How does a small helical protein take hold of a surface made largely of loops? Loops can shift, and their exposed backbone and polar side chains are already well served by water, so a binder must repay whatever water it displaces. That is the problem posed by this site on our target, a bacterial DNA-binding protein of the H-NS histone family.

Target sequence: MNLTQLLDEISKLDNATFVELTNQLSAQRQKRAQEIQAAAEQQIAVLTGGEAKAKGKRRPAAAKYVHPQSGQTWTGQGRQPKWFSEYLEKGGNEEDLKIK

Starting binder: SEEAMEELKQDYMENFEDMAEQIIEKVEKGEATEEFLYGVLDNFENNMLTAFVMFQSEEVRELVISLLDQLIEALDGVDEDILEFAKEIKAEAQ

In silico complex, binder last:
């Protein structure tokens, strides 16, 4: 499957499936970034005689909620998105928006 | 429908503006925690990637880059790792 065919197939996904795909792509990008950082930190440790970095590897916050019509997501951090607040105001349940 | 797609695009753009605004507000007040900054930036990146694929719009990309420039300026001197993360997100947008 070439990239053009892949993009075409991605465009056909329902919004919930598409959001999950983007979450997994984000995780893959972070994993690759962490691997590059670890390699660099190892080289620095060799040059500095093992002076260890104090920095722990950060795991990105996963999306906790998704808007089923728009595909927008929210990690639960910060101000409630307008779409989240509006859903609750209309009598909707927070549980309906959670990514399972 | 073209109208529904345009409305959806505008909703994404408004949410990007809100995410940037709340980060800047907290940073300017000295109230931003590491957990808050990473959580909102992760949300920004996730929705940015979704929007790029869904809309393939220069208007969205230009807004996102403009907002990330503002964030990078506001985050300068706050936390080196968080500043670098914002720059990585901007690199993804370009």
């Amino acid at each position: 499957m070439n990239l053009t065919q892949l993009l075409d197939e991605i465009s056909k996904l329902d919004n919930a499936t598409f959001v999950e795909l983007t979450n997994q792509l984000s995780a893959q990008r972070q994993k690759r970034a962490q691997e590059i950082q670890a390699a660099a930190e190892q080289q620095i440790a060799v040059l500095t005689g093992g002076e260890a970095k104090a920095k722990g590897k950060r795991r990105p916050a996963a999306a906790k909620y998704v808007h089923p019509q728009s595909g927008q997501t929210w990690t639960g951090q910060g101000r409630q998105p307008k779409w989240f607040s509006e859903y609750l105001e209309k009598g909707g349940n927070e549980e309906d928006l959670k990514i399972k | 429908s073209e109208e529904a797609m345009e409305e959806l695009k505008q909703d994404y753009m408004e949410n990007f503006e809100d995410m940037a605004e709340q980060i800047i507000e907290k940073v300017e007040k000295g109230e931003a925690t590491e957990e808050f900054l990473y959580g909102v930036l992760d949300n920004f990146e996730n929705n940015m990637l979704t929007a790029f694929v869904m809309f393939q719009s220069e208007e969205v990309r230009e807004l996102v880059i403009s907002l990330l420039d503002q964030l990078i300026e506001a985050l300068d001197g706050v936390d080196e790792d968080i500043l670098e993360f914002a720059k990585e997100i901007k690199a993804e947008a370009q």

All the structures and binding effects here are computed, and however believable, none has been measured. Each mutant is compared with its parent, the best design so far. The first parent is the starting binder, which the modelling cannot place reliably on the target.

Does proline in place of Asp18, in the binder's first helix, compromise predicted binding? Yes, it does. Neither design docks convincingly, so contacts cannot say why. Proline removes a negative charge and lacks the backbone NH that a helix uses, and either might matter. Asp18 stays.

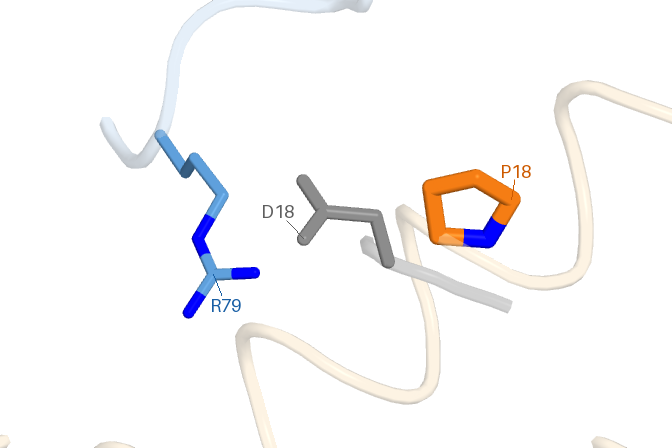
Proline in place of the binder's Asp18, with the old side chain gray, the new one orange and the target's Arg79 blue. The close-ups each come from a single predicted structure, whose polar contacts are dashed; the text follows the consensus of the predictions, so the two can differ.

What is the verdict on glutamate in place of Gln22, in the same helix: help, hindrance or neither? Neither, really, as predicted. The mutation keeps the side chain's shape and adds a charge, but the binder still has no settled position in which to judge it. The parent stands.

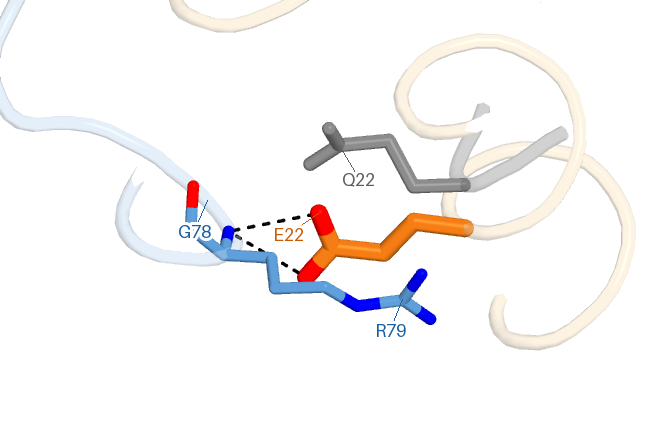
Glutamate in place of Gln22, with the target's Gly78 and Arg79.

Is the mutant with asparagine in place of Asp11 and glutamate in place of Asp18 a weaker or stronger partner? Weaker, the prediction suggests. One first-helix acid is neutralized and the other lengthened. With no dependable complex and both made together, neither can be blamed, and both are dropped.

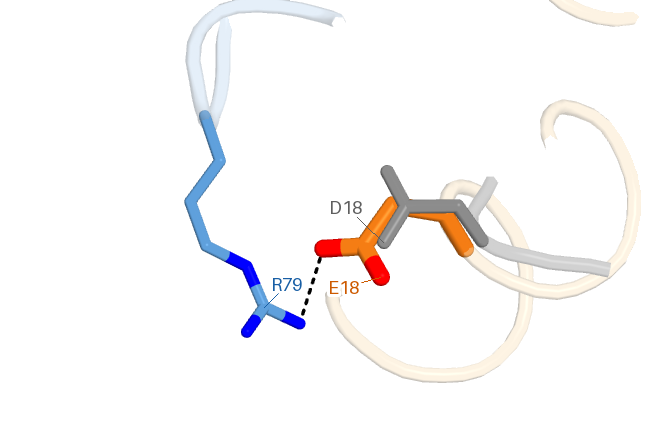
Glutamate in place of Asp18, with the target's Arg79.

Does phenylalanine in place of Tyr38, in the second helix, compromise modelled binding? No, it roughly matches the parent. Removing the ring's hydroxyl leaves the docking just as uncertain, and tyrosine is retained.

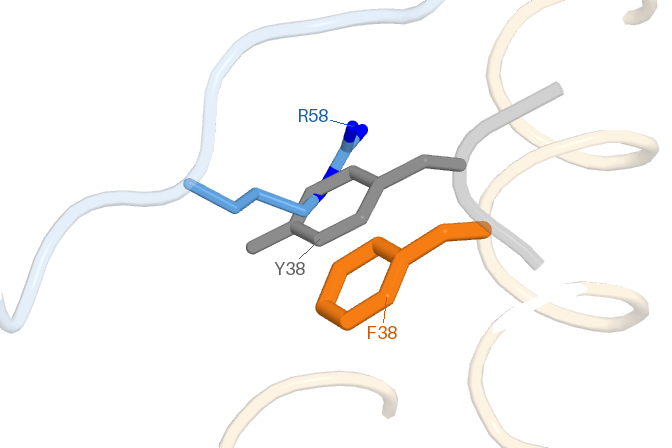
Phenylalanine in place of Tyr38, with the target's Arg58.

Is serine in place of Asp42, one turn further along, a help or a hindrance? A predicted help. The binder now adopts a credible position, with Ser42 nestled against the target's Pro60 and Ala61 and hydrogen bonded to the Ala61 backbone. A small, neutral hydroxyl probably suits this close approach to a loop, where a carboxylate would be costly to strip of water. This mutant becomes the parent.

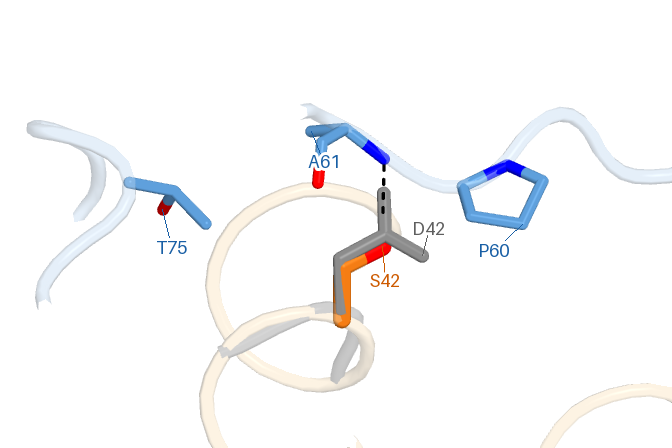
Serine in place of Asp42, with the target's Pro60, Ala61 and Thr75, and the old binder overlaid on the new pose.

Would arginine in place of Ser42 make a weaker or stronger partner? Weaker, by the computation. The fit that serine made with the target's Pro60 and Ala61 gives way to uncertain docking. Since neither the negative aspartate nor the positive arginine serves here, the sign of the charge seems not to be the issue.

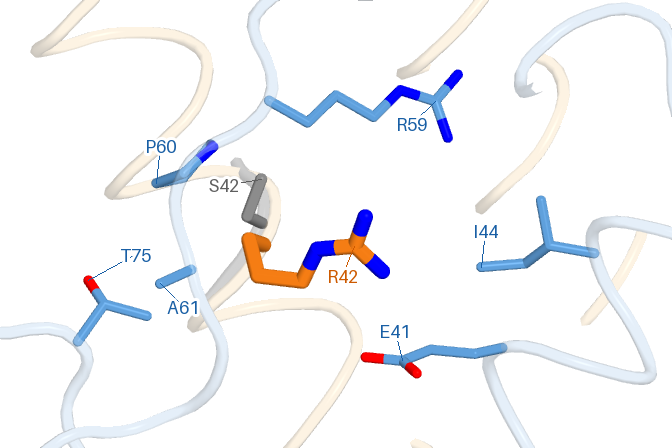
Arginine in place of Ser42, with target residues including Arg59, Pro60, Ala61 and Thr75.

Does leucine in place of Ser42 compromise predicted binding? Yes, severely. Again the binder cannot be placed with any assurance. Leucine is uncharged, but it is bulky and its side chain cannot hydrogen bond to the target's Ala61. Every other residue tried here is larger than serine, which suggests that room is short. Ser42 stays.

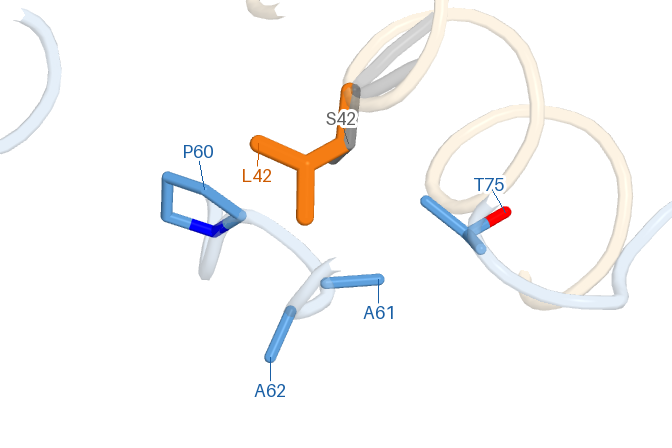
Leucine in place of Ser42, overlaid on the parent's pose, with the target's Pro60, Ala61, Ala62 and Thr75.

How should we judge valine in place of Asn43, together with aspartate in place of Glu88? A major hindrance, in the prediction. In the parent, Asn43 of the second helix hydrogen bonds to the backbone of the target's Thr73 and Trp74 and rests against Trp74 and Thr75. Glu88, in the fourth helix, forms a salt bridge with the target's Arg58. The mutant has no reliable docking. Valine offers no polar group and aspartate has less reach, so either could be responsible, and neither is kept.

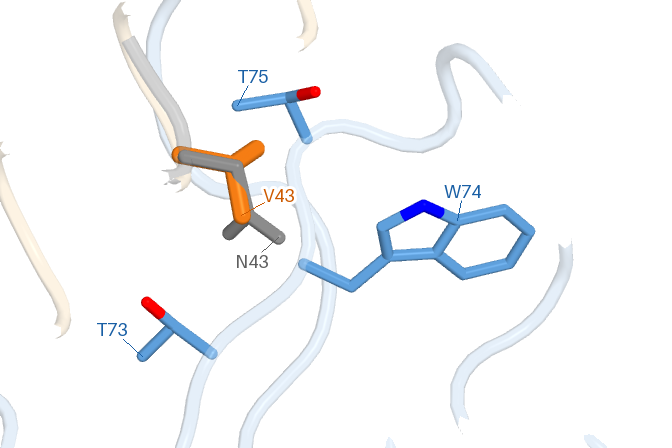
Valine in place of Asn43, overlaid on the parent's pose, with the target's Thr73, Trp74 and Thr75.

Is the mutant with only isoleucine in place of Asn43 weaker or stronger? Much weaker, the modelling indicates. The binder loses its defined position even with Glu88 intact. A branched, greasy side chain would probably cover the backbone of the target's Thr73 and Trp74 without replacing the hydrogen bonds that asparagine supplied. The parent stands.

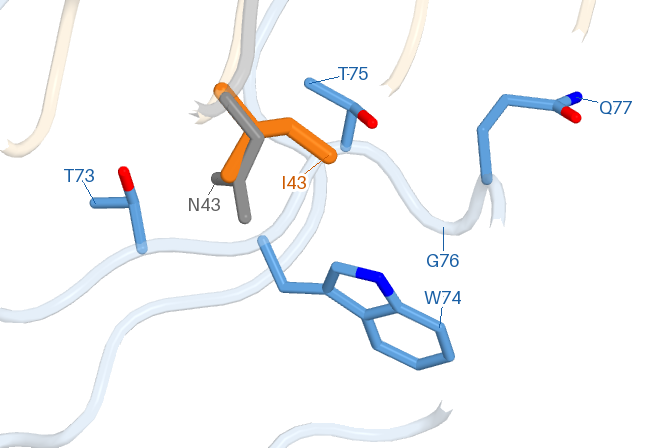
Isoleucine in place of Asn43, overlaid on the parent's pose, with target residues Thr73 through Gln77.

Do lysine in place of Glu35 and arginine in place of Met54, both in the second helix, compromise predicted binding? No, they improve it. Lys35 still lies against the target's Gln77, though it gives up glutamate's hydrogen bond there. Met54 only grazed the target's Ser70, whereas Arg54 hydrogen bonds to its backbone, as a long side chain tipped with donors is well able to do. The credit cannot be divided, and both mutations enter the new parent.

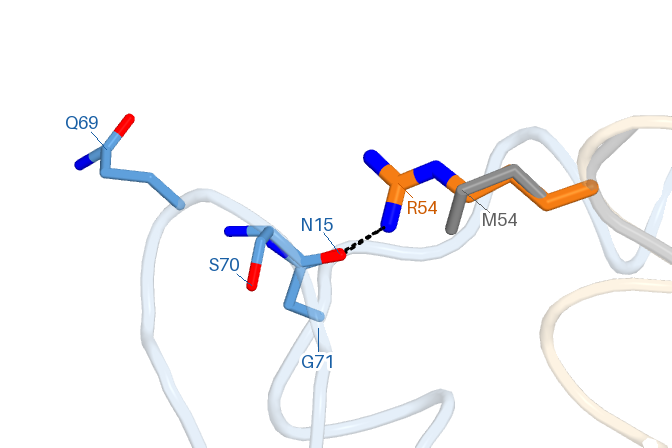
Arginine in place of Met54, with the target's Gln69, Ser70 and Gly71, and the old binder overlaid on the new pose.

Does histidine in place of Lys35 help, hinder or do neither? It is predicted to hinder. His35 keeps the contact with the target's Gln77 and adds a hydrogen bond to it, but the binder's Val40 loses its own contact with that glutamine. Perhaps the rigid ring accommodates Gln77 less well than a flexible chain does. An extra hydrogen bond need not improve the whole interface, and Lys35 stays.

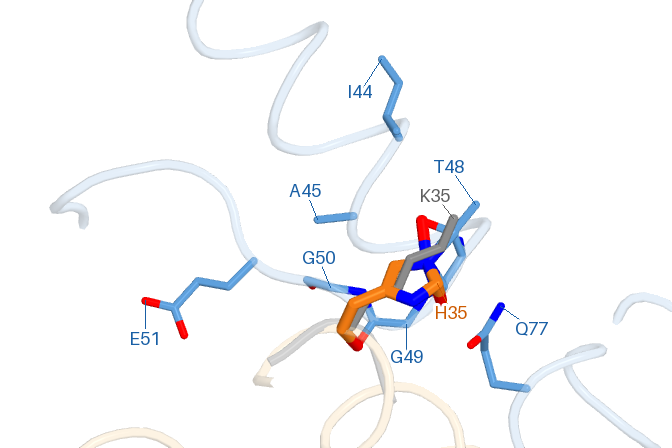
Histidine in place of Lys35, with Gln77 among the target residues drawn, and the old binder overlaid on the new pose.

Does aspartate in place of Asn43 give a weaker or stronger partner? A far stronger one, as computed. Asp43 still rests against the target's Trp74 and Thr75, but the hydrogen bonding moves from the backbone of Thr73 and Trp74 to both the backbone and side chain of Thr75. The binder's Asn47 also loses a hydrogen bond to the Thr73 side chain. A carboxylate can accept from a backbone NH and a threonine hydroxyl at once, which probably anchors this spot better than the amide did, and which valine and isoleucine cannot do at all. This mutant is the new parent.

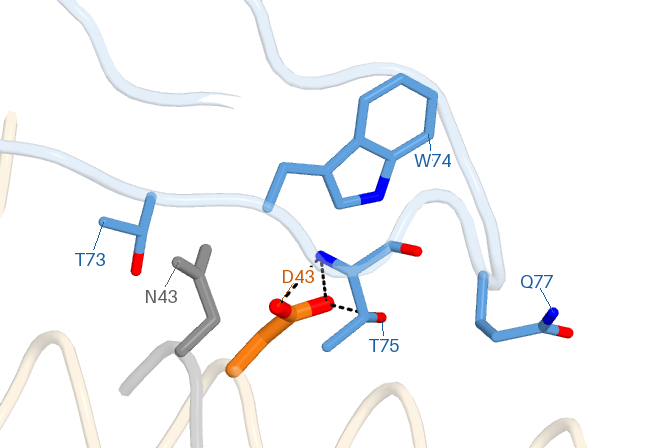
Aspartate in place of Asn43, with the target's Thr73, Trp74, Thr75 and Gln77.

Does leucine in place of Arg54 compromise expected binding? Yes, it does. In the present parent, Arg54 merely brushes the target's Gln69 and Ser70, and leucine brushes Ser70 alone. So small a change in contact hardly explains the loss, although this polar edge may prefer a polar residue to leucine or methionine. Arg54 is retained.

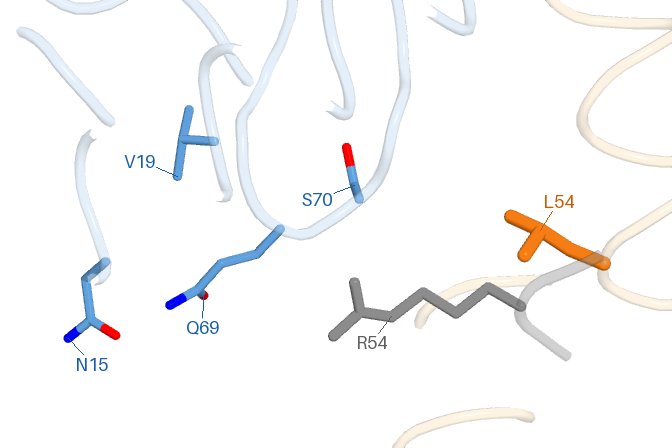
Leucine in place of Arg54, with the target's Asn15, Val19, Gln69 and Ser70.

What of leucine in place of Asp18, with aspartate in place of Glu21: help or hindrance? A large predicted hindrance. In the parent, both first-helix acids form salt bridges with the target's Arg79. Leu18 has no charge, Asp21 is presumably too short, and neither keeps a lasting contact. The binder's Tyr12 gains a contact with the target's Ser70, evidently too little to compensate. The mutations cannot be judged separately, and both are discarded.

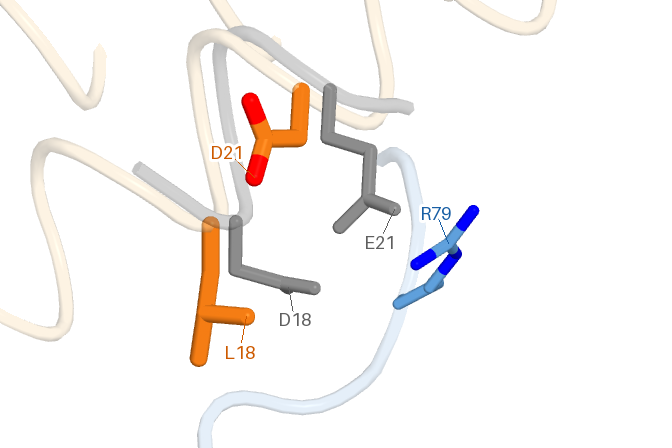
Leucine in place of Asp18 and aspartate in place of Glu21, with the target's Arg79.

Is the mutant with tyrosine in place of Glu92, in the fourth helix, a weaker or stronger partner? Weaker, it appears from the modelling. Glu92 has no persistent contact with the target, while the tyrosine ring leans on the target's Ile44. That added contact does not explain the decline, though trading an exposed charge for an aromatic ring may carry costs of its own. Glu92 stays.

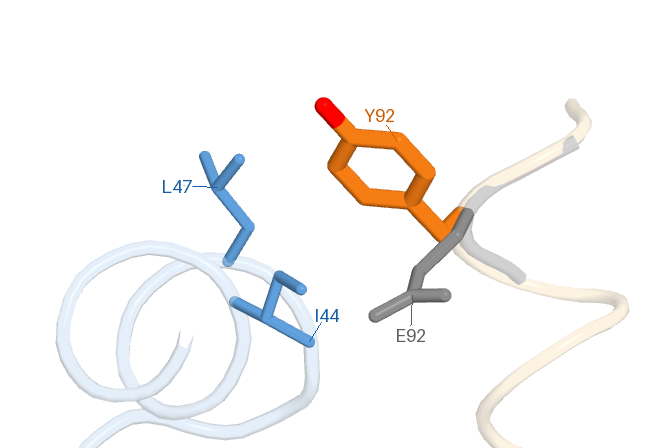
Tyrosine in place of Glu92, with the target's Ile44 and Leu47, and the old binder overlaid on the new pose.

Does proline in place of Glu25, in the first helix, compromise predicted binding? No, it about matches the parent. The salt bridge from Glu25 to the target's Arg79 disappears, as does the one from the binder's Glu21, yet Asp18 keeps its own. The acids around this arginine therefore seem partly redundant. With nothing gained, the parent is kept.

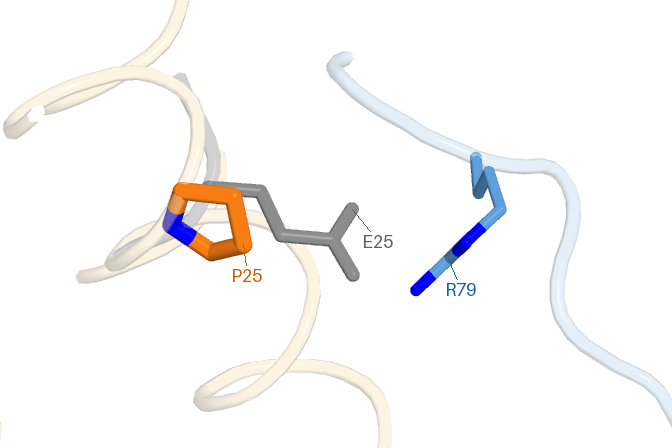
Proline in place of Glu25, with the target's Arg79.

And the verdict on methionine in place of Gln22, with asparagine in place of Glu80? A hindrance, by the prediction. Gln22 lies against the target's Arg79 and hydrogen bonds to its backbone. Met22 touches Gly78 and Arg79 but lacks that bond, and the binder's Asp18 and Glu21 lose their salt bridges to Arg79. Position 80, in the fourth helix, makes no sustained target contact in either design. Glutamine may help hold the arginine toward the acids, but the mutations are not separated, and neither is adopted.

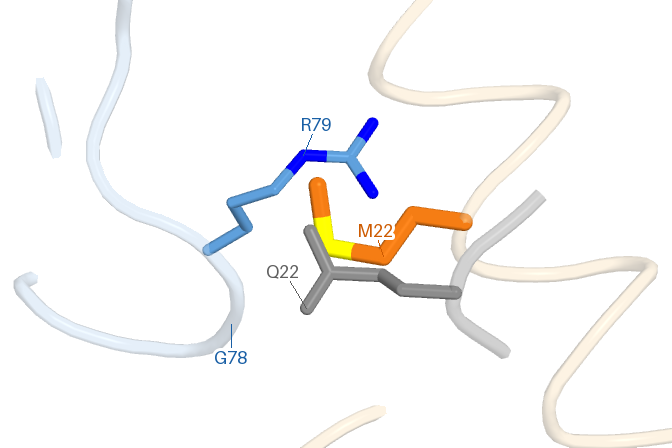
Methionine in place of Gln22, with the target's Gly78 and Arg79.

The best design overall thus carries lysine in place of Glu35, serine in place of Asp42, aspartate in place of Asn43 and arginine in place of Met54. It is predicted to bind far better than the starting binder, with a confidently modelled interface.

Final binder: SEEAMEELKQDYMENFEDMAEQIIEKVEKGEATEKFLYGVLSDFENNMLTAFVRFQSEEVRELVISLLDQLIEALDGVDEDILEFAKEIKAEAQ

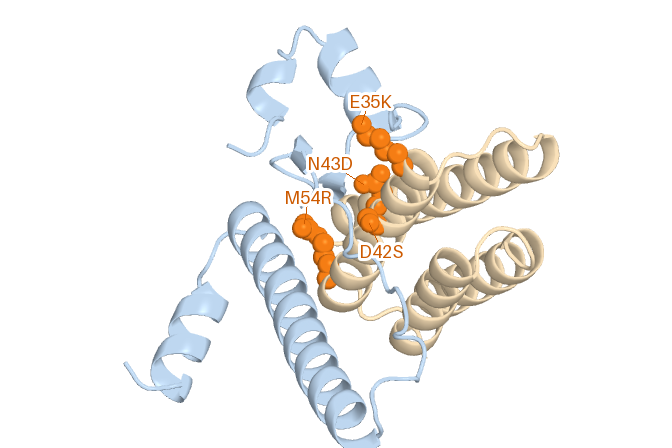
The whole final complex, with the target pale blue, the binder pale orange and the side chains that differ from the start as orange spheres.

What, then, does this target want? The predictions favor a second helix that fits closely against its backbone. Position 42 calls for a small, neutral hydrogen bonder such as serine beside the target's Pro60 and Ala61, and position 43 for aspartate facing the target's Thr75. Around them, the binder's Gly39 and Asn47 hydrogen bond to the target's Thr75 and Thr73, and Lys35, Phe36 and Val40 lie against its Gln77 and Gly78. Lysine is preferred to histidine at 35, and arginine to leucine at 54.

On the first helix, the predictions favor acids around the target's Arg79, supported by the binder's Gln22. Asp18 looks the most valuable, since its salt bridge is missing from both weakened mutants that disturb this cluster, though neither isolates it. At the margins, the binder's Leu8 and Tyr12 meet the target's Ser70, while Asp81 and Phe85 touch its Gly56 and Pro60. The predictions disfavor bulk at 42, branched hydrophobic residues at 43, and stripping Arg79 of its acidic partners, and they give no reason to add a contact merely for its own sake.